Scientist: How does a nanobody grip a surface where greasy side chains lie beside flexible, positively charged ones? The target is an AMP-binding enzyme from Gammaproteobacteria.

Its sequence is: MVKDKKEGFPSSYLTNESSLACQLKIIDGNLWIKSANGCTKFIKGDLDIDDAGFINTGDMVKIEKDRVFFLGRKSGSINVGGNKVMPEKVESVLEQHSYVVMAKVFSKANSVLGSLVACEIVLDQNAKGLPFKEVKREVLSFCKEELQLFEMPALVKVVEAIKINATGKKVRS

The starting nanobody is: EVQLVESGGGLVQAGGSLRLSCVASGIDLDFFILAWYRQPPGNERDWVATIAYDQTKVADSVKGRFTVSRDNAKNTLYLQMNSLEPEDTATYYCWDEDEEIWGQGTLVTVSS

Here is the predicted structure of the unmutated complex.
């Protein structure tokens, strides 16, 4: 398992045959993994295995330059007017702004678009004392440079903390 | 504080047109989901139109007659209402999805 999910991992891992413990490949944006011992007790539900013994992890990734970036879980995507939005991508962009310590992105039902992109953000101390609408405007203006229009957070709330489960992942319910 | 103020309502003959405005303060409209609702006398509020990102949608009952738009430089949401019918008589409200607030409403009366 690649540990550096925030910054991606080198794309050379996809072609490195010297690794006897684990092999990786990407098909249609899905990350597939093959373990030398073949045990996959951590994967819930039916196994999606190809002829070469690779298992579909359900993780969506992309390659930019020489690195592979984790985009999120396929099952966790948000459908905004027919467009797929990965919460983890939007969270990563939000968290790049100096005002944002942590962000949680989720869907909210909308009768027009199917779903809207919503977020909760934990503010850094440097944003203390600023009017919320100024903070929101600055953060969203930054996001506009990095996100597609349909990926933009349409609903933004400030929270004191974001719950993290025992594995260090955000609780998205 | 976010505020929404509707205007442009009034009395109009059937077949006529009106353009409603909703001026927002305290927010930039570029990034928001905004909608028009209407409340006929003695009835619940019904959805009329939404503008979301670069997309618009109107209720089937007003399709082809009503158009929603916005002017981000003026922080204003518009509802163009054409071919008005007596059934369009209602108080019209704008709604901000993010702030979950309503405007005060503007009355439209369509006489036969």
């Amino acid at each position: 398992m690649v540990k550096d999910k925030k910054e991606g991992f080198p794309s050379s891992y996809l072609t490195n045959e010297s690794s006897l413990a684990c092999q990786l490949k990407i098909i249609d944006g899905n990350l597939w993994i093959k373990s030398a011992n073949g045990c996959t007790k951590f994967i819930k539900g039916d196994l999606d295995i190809d002829d070469a013994g690779f298992i579909n992890t359900g993780d969506m990734v992309k390659i930019e330059k020489d690195r592979v970036f984790f985009l999120g879980r396929k099952s966790g995507s948000i459908n905004v007017g027919g467009n797929k939005v990965m919460p983890e991508k939007v969270e990563s962009v939000l968290e790049q702004h100096s005002y944002v310590v942590m962000a949680k992105v989720f869907s909210k039902a909308n009768s027009v678009l199917g779903s809207l992109v919503a977020c909760e953000i934990v503010l850094d101390q440097n944003a203390k004392g600023l009017p919320f609408k100024e903070v929101k405007r600055e953060v969203l203006s930054f996001c506009k440079e990095e996100l597609q229009l349909f990926e933009m957070p349409a609903l933004v709330k400030v929270v004191e903390a974001i719950k993290i489960n025992a594995t260090g992942k955000k609780v998205r319910s | 504080e976010v505020q929404l103020v509707e205007s442009g309502g009034g009395l109009v003959q059937a077949g006529g047109s009106l353009r409603l405005s909703c001026v927002a303060s305290g927010i930039d409209l570029d990034f928001f989901i905004l909608a028009w609702y209407r409340q006929p006398p003695g009835n619940e509020r019904d959805w009329v139109a939404t503008i979301a990102y670069d997309q618009t949608k109107v209720a089937d009952s007003v399709k082809g007659r009503f158009t929603v738009s916005r002017d981000n430089a003026k922080n204003t949401l518009y509802l163009q209402m054409n071919s008005l019918e007596p059934e369009d008589t209602a108080t019209y409200y704008c709604w901000d999805e993010d702030e979950e607030i309503w405007g005060q409403g503007t009355l439209v009366t369509v006489s036969s």

Colleague: All the structures and binding outcomes here come from computation, not measurement. Numbering runs sequentially along each chain, without an antibody scheme. Each round alters the best binder so far, the parent.

Scientist: First is p.Asp28Gly in CDR1. The start has no reliable pose, so Asp28's contacts are unknown. True or false: binding changes very little.

Colleague: False; predicted binding improves, and this becomes the parent. Gly28 only grazes target Arg137, which doesn't explain the gain.

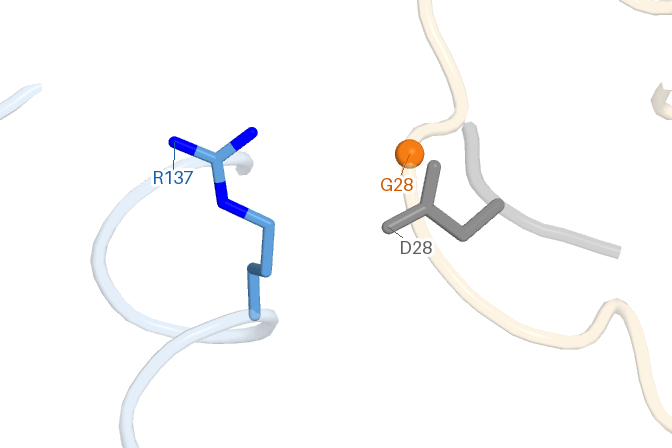
The swap p.Asp28Gly beside target Arg137, with the old side chain gray, the new residue orange and the target blue. Throughout, dashed lines are the polar contacts of just the one model drawn; the text follows the consensus of the predictions, so the two can differ.

Scientist: CDR1's Phe32 rests against target Met152, Pro153 and Ala154. Would I regret ordering p.Phe32Asn?

Colleague: Probably; predicted binding worsens, and no clear pose emerges. In this parent, a small amide likely can't replace the ring's hydrophobic contact.

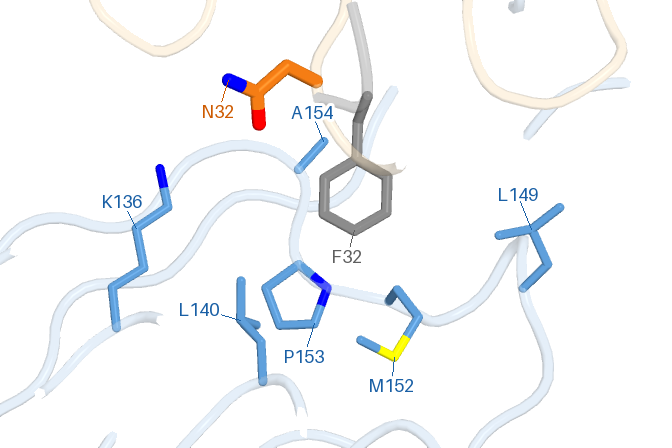
The swap p.Phe32Asn, overlaid on the parent's pose, near target Met152, Pro153 and Ala154.

Scientist: Next is p.Leu29Tyr + p.Ala52Thr + p.Asp98Leu. Leu29 touches target Arg137 and Leu140, and Ala52 target Val112 and Leu113. CDR3's Asp98 pairs with the target's Lys136, touches its Leu155 and hydrogen-bonds to its Val156 backbone. Is this neutral?

Colleague: No, it's predicted to be detrimental, with an uncertain pose. Lost polar bonds or crowding could be responsible, but no swap is isolated.

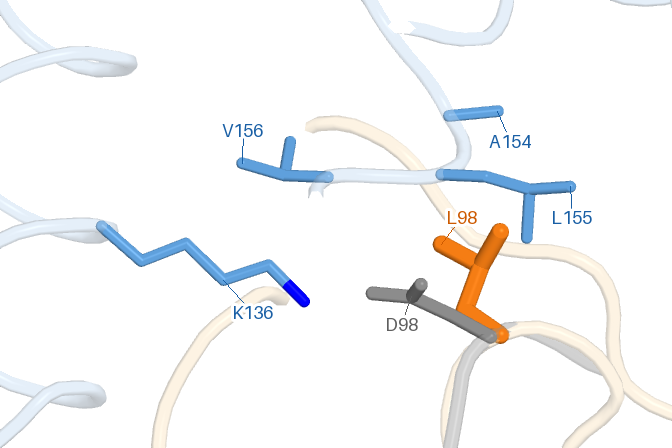
The swap p.Asp98Leu, overlaid on the parent's pose, near target Lys136, Leu155 and Val156.

Scientist: CDR2's Lys57 hydrogen-bonds to the target's Ser111 backbone and leans on its Val112. Which way does affinity move with p.Lys57Thr?

Colleague: Downward, in the prediction. No pose is dependable, but threonine is probably too short to make both contacts.

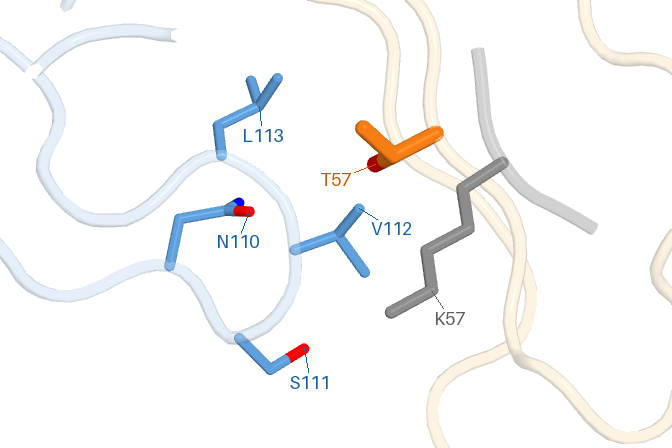
The swap p.Lys57Thr near target Ser111 and Val112.

Scientist: CDR2's Asp54 lies against target Leu149. What's your verdict on p.Asp54Asn?

Colleague: Unfavourable; computed binding falls, and the pose is unresolved. The similar shapes suggest that charge matters, though a leucine contact doesn't explain why.

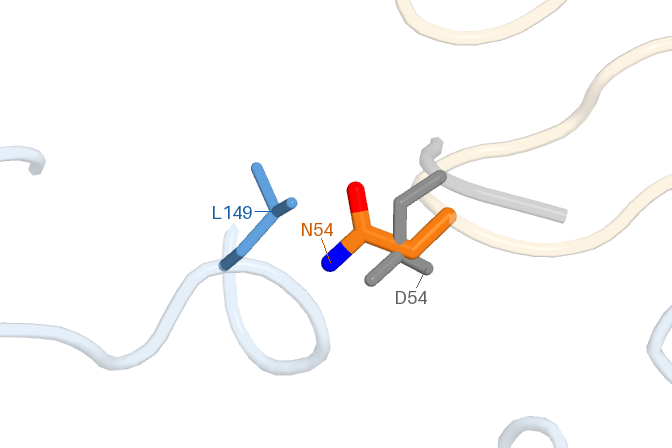
The swap p.Asp54Asn beside target Leu149.

Scientist: Ile33 touches target Leu116 and Ala154, Asp54 meets target Leu149, and Thr56 brushes target Val112. True or false: p.Ile33Met + p.Asp54Ser + p.Thr56Ile makes little difference.

Colleague: False; modelled binding deteriorates, with no settled pose. Losing Asp54 again may contribute, but the blame can't be divided.

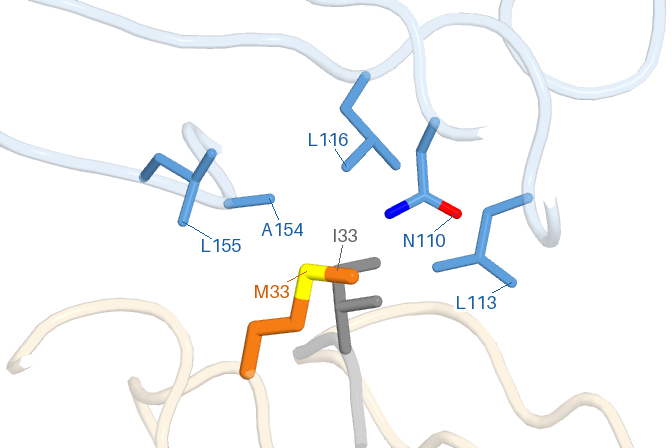
The swap p.Ile33Met near target Leu116 and Ala154.

Scientist: CDR1's Leu29 sits against the target's helical Arg137 and Leu140. Is p.Leu29Val an order I'd regret?

Colleague: Not really; predicted binding is about the same, so the parent stays. Val29 contacts target Lys136 and Arg137, apparently trading one modest contact for another.

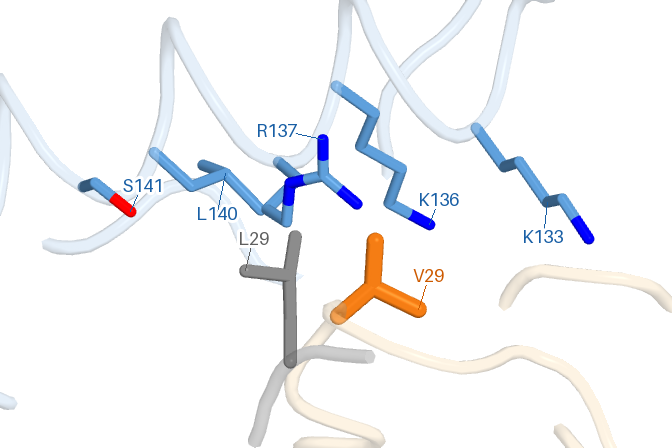
The swap p.Leu29Val near target Lys136, Arg137 and Leu140.

Scientist: Back to Phe32, on target Met152, Pro153 and Ala154. Is p.Phe32Tyr neutral?

Colleague: Yes, roughly neutral as modelled, and it isn't kept. Tyr32 touches target Leu149, Met152 and Ala154, so retaining an aromatic ring seems to preserve comparable packing.

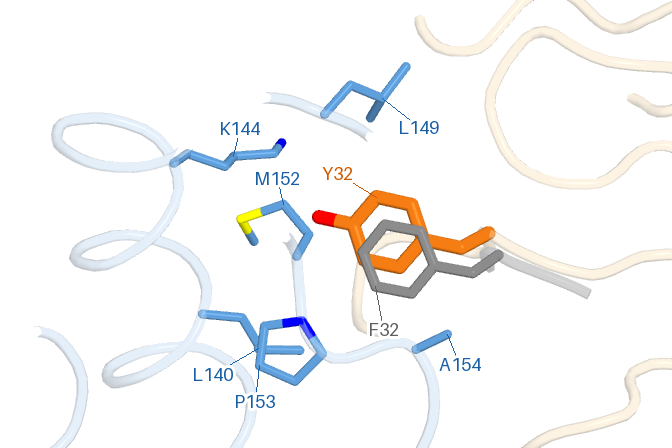
The swap p.Phe32Tyr near target Leu149, Met152 and Ala154.

Scientist: Phe32 covers that same loop, Asp54 meets target Leu149, and CDR3's Glu97 skims target Leu155. Where does affinity go with p.Phe32Leu + p.Asp54Leu + p.Glu97Asp?

Colleague: It's predicted to go down, without a trustworthy pose. Removing the ring and removing Asp54 each cost something earlier, so either could matter here.

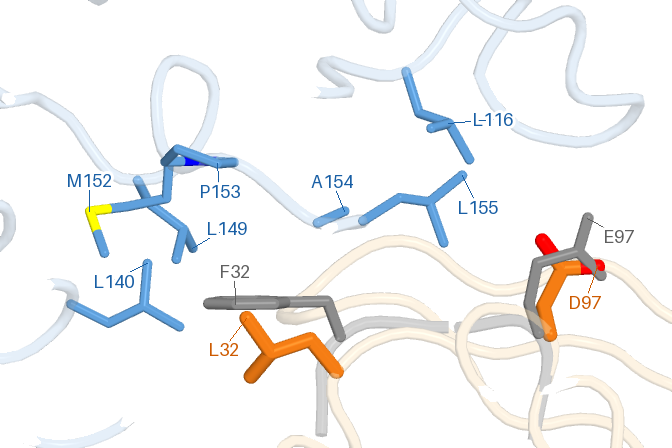
The swaps p.Phe32Leu + p.Glu97Asp, overlaid on the parent's pose, near target Met152, Ala154 and Leu155.

Scientist: In CDR2, Tyr53 touches target Val80, Leu113, Leu149 and Ala154, and hydrogen-bonds to the target's Met152 backbone. Gln55 meets target Leu113, while Val58 has no lasting contact. Your verdict on p.Tyr53Leu + p.Gln55Leu + p.Val58Tyr?

Colleague: Unfavourable; expected binding drops, and placement is unclear. Leucine lacks tyrosine's reach and hydroxyl, a plausible cause, though the other swaps may contribute.

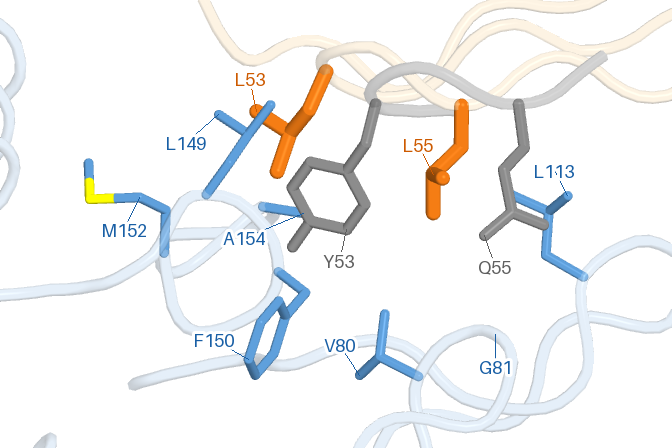
The swaps p.Tyr53Leu + p.Gln55Leu near target Val80, Leu113, Leu149 and Met152.

Scientist: Gly28 grazes target Arg137, Thr56 brushes target Val112, and Asp98 holds target Lys136, Leu155 and Val156. True or false: p.Gly28Asp + p.Thr56Ile + p.Asp98Asn hardly changes binding.

Colleague: False; predicted binding improves, and all three swaps enter the parent. The restored Asp28 takes over binder Asp30's salt bridge to target Lys144. Ile56 has no stable contact, and Asn98 rests on target Ala154, hydrogen-bonding to its backbone.

Elsewhere, Phe31 gains target Leu149 and Glu97 hydrogen-bonds to target Asn110, while Ile33 loses target Ala154 and Tyr53 loses target Val80. The benefit may come from this wider rearrangement, so no single swap earns the credit.

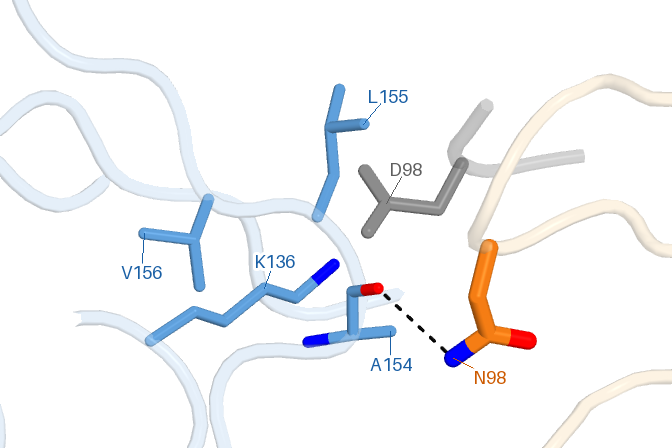
The swap p.Asp98Asn near target Lys136, Ala154 and Val156.

Scientist: Now Asp30 just reaches target Leu149. Gln55 and Lys57 hydrogen-bond to the target backbone at Gly81 and Ser111, and touch its Leu113 and Val112, respectively. Would I regret p.Asp30Asn + p.Gln55Asn + p.Lys57Thr?

Colleague: Probably; predicted binding is far worse, with no convincing pose. Shortening both CDR2 side chains may put the backbone out of reach, consistent with the earlier result for p.Lys57Thr alone.

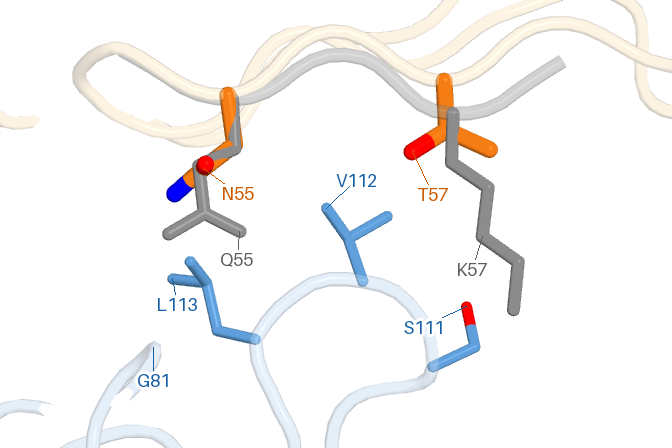
The swaps p.Gln55Asn + p.Lys57Thr near target Gly81, Ser111, Val112 and Leu113.

Scientist: Asp28 pairs with target Lys144, Ala52 touches target Val112 and Leu113, and Tyr53 lies against target Leu113, Leu149 and Phe150. Is p.Asp28Asn + p.Ala52Ser + p.Tyr53Leu neutral?

Colleague: No, it's computed to be strongly detrimental, and new contacts can't be assigned. It removes a charge and a ring and puts a hydroxyl beside hydrophobic residues; any of these might hurt.

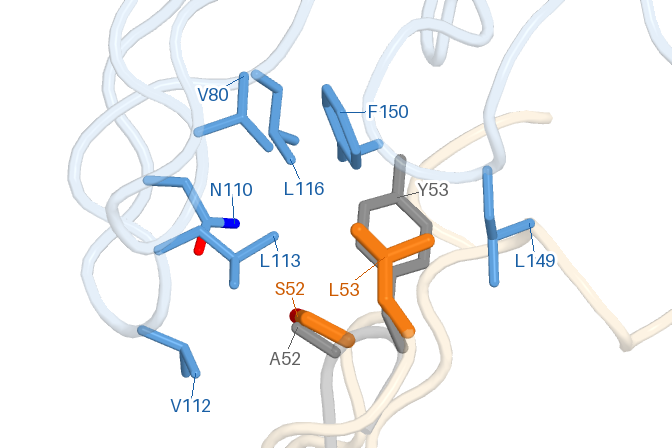
The swaps p.Ala52Ser + p.Tyr53Leu near target Val112, Leu113, Leu149 and Phe150.

Scientist: CDR1's Phe31 nestles among target Leu140, Leu149, Met152, Pro153 and Ala154. In CDR3, Glu97 hydrogen-bonds to target Asn110 and Glu99 pairs with target Lys136. Which way does p.Phe31Tyr + p.Glu97Arg + p.Glu99Leu move affinity?

Colleague: Sharply downward, by prediction, leaving the pose undefined. Burying a hydroxyl may be costly, as may losing two acids near a positively charged surface.

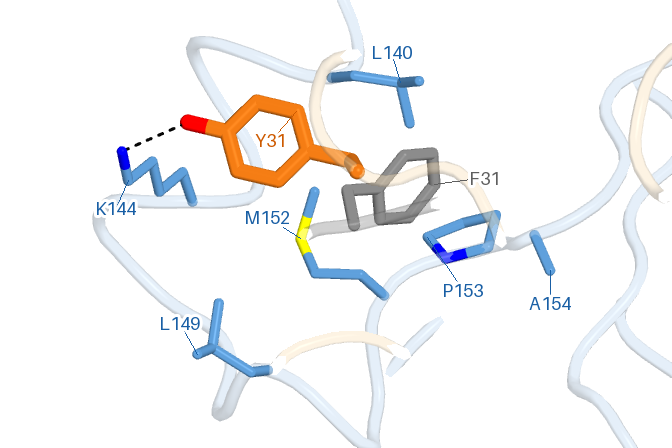
The swap p.Phe31Tyr near target Leu140, Leu149 and Met152.

Scientist: Asp30 skims target Leu149, and Phe32 now lacks a consistent contact. Gln55 bonds to the target's Gly81 backbone and touches its Leu113. What verdict for p.Asp30Glu + p.Phe32Asn + p.Gln55Arg?

Colleague: Very favourable; predicted binding rises greatly, making this the parent. The pose shifts. Glu30 forms a salt bridge with target Lys144, while Asp28 switches to target Arg137. Asn32 hydrogen-bonds to target Lys136. Arg55 lies against target Val80 and Leu113 and hydrogen-bonds to the target backbone at Leu113 and Ser115. Ile33 gains target Ala154 and Leu155, while Phe31 loses target Leu149 and Ala52 loses target Val112.

The longer side chains probably reach new partners, though none is tested alone. Notice that p.Phe32Asn hurts the earlier parent; here the ring is already disengaged, so replacing it may cost little.

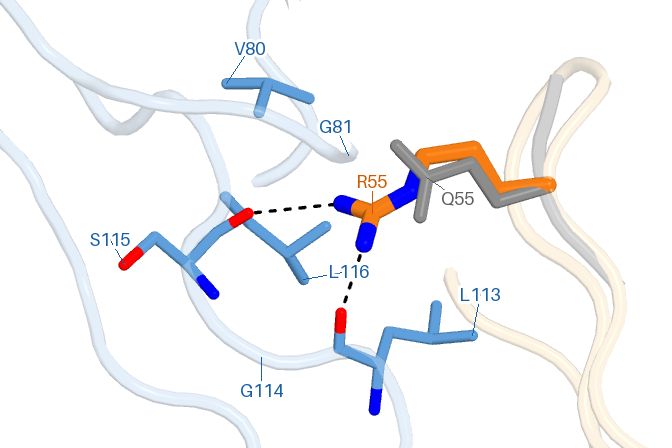
The swap p.Gln55Arg, with the old binder overlaid on the new pose, near target Val80, Leu113 and Ser115.

Scientist: Which design is best overall?

Colleague: That one, predicted to bind far better than the start, with a confidently modelled interface. It carries p.Asp30Glu + p.Phe32Asn + p.Gln55Arg + p.Thr56Ile + p.Asp98Asn.

Its sequence is: EVQLVESGGGLVQAGGSLRLSCVASGIDLEFNILAWYRQPPGNERDWVATIAYDRIKVADSVKGRFTVSRDNAKNTLYLQMNSLEPEDTATYYCWDENEEIWGQGTLVTVSS

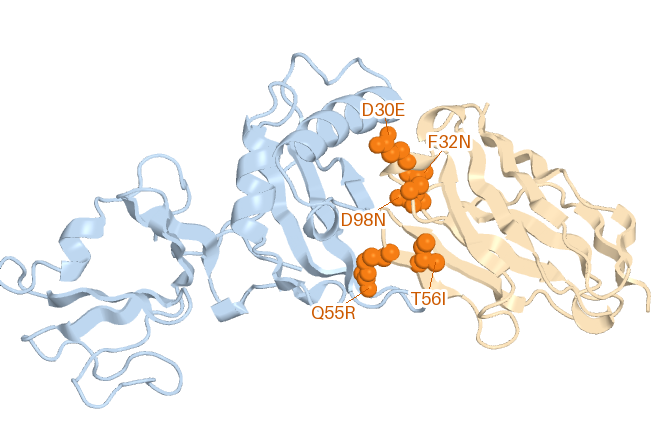
The final complex, with the target pale blue, the binder pale orange and side chains differing from the start as orange spheres.

Scientist: So what does this target want?

Colleague: The predictions favour hydrophobic packing bordered by polar anchors. In CDR1, acids at 28 and 30 meet the target helix's Arg137 and Lys144, and an amide at 32 meets its Lys136. Binder Phe31, Ile33 and Tyr53 supply aromatic and branched side chains for the patch around target Leu140, Met152 and Ala154.

The target's Val112 and Leu113 loop is covered by binder Thr50, framework Trp47 and long, basic side chains at 55 and 57, with Arg55 also bonding to backbone. CDR3 offers hydrogen-bonding groups at 97 and 98 to target Asn110 and Ala154.

Single swaps argue against shortening binder Lys57 or neutralising Asp54. Combined swaps argue, less directly, against leucine at 53, hydroxyls at 31 or 52, and stripping the acids from 97 and 99. Avoid treating 28 and 32 as having fixed preferences, since what is favoured there appears to depend on the surrounding swaps and the pose.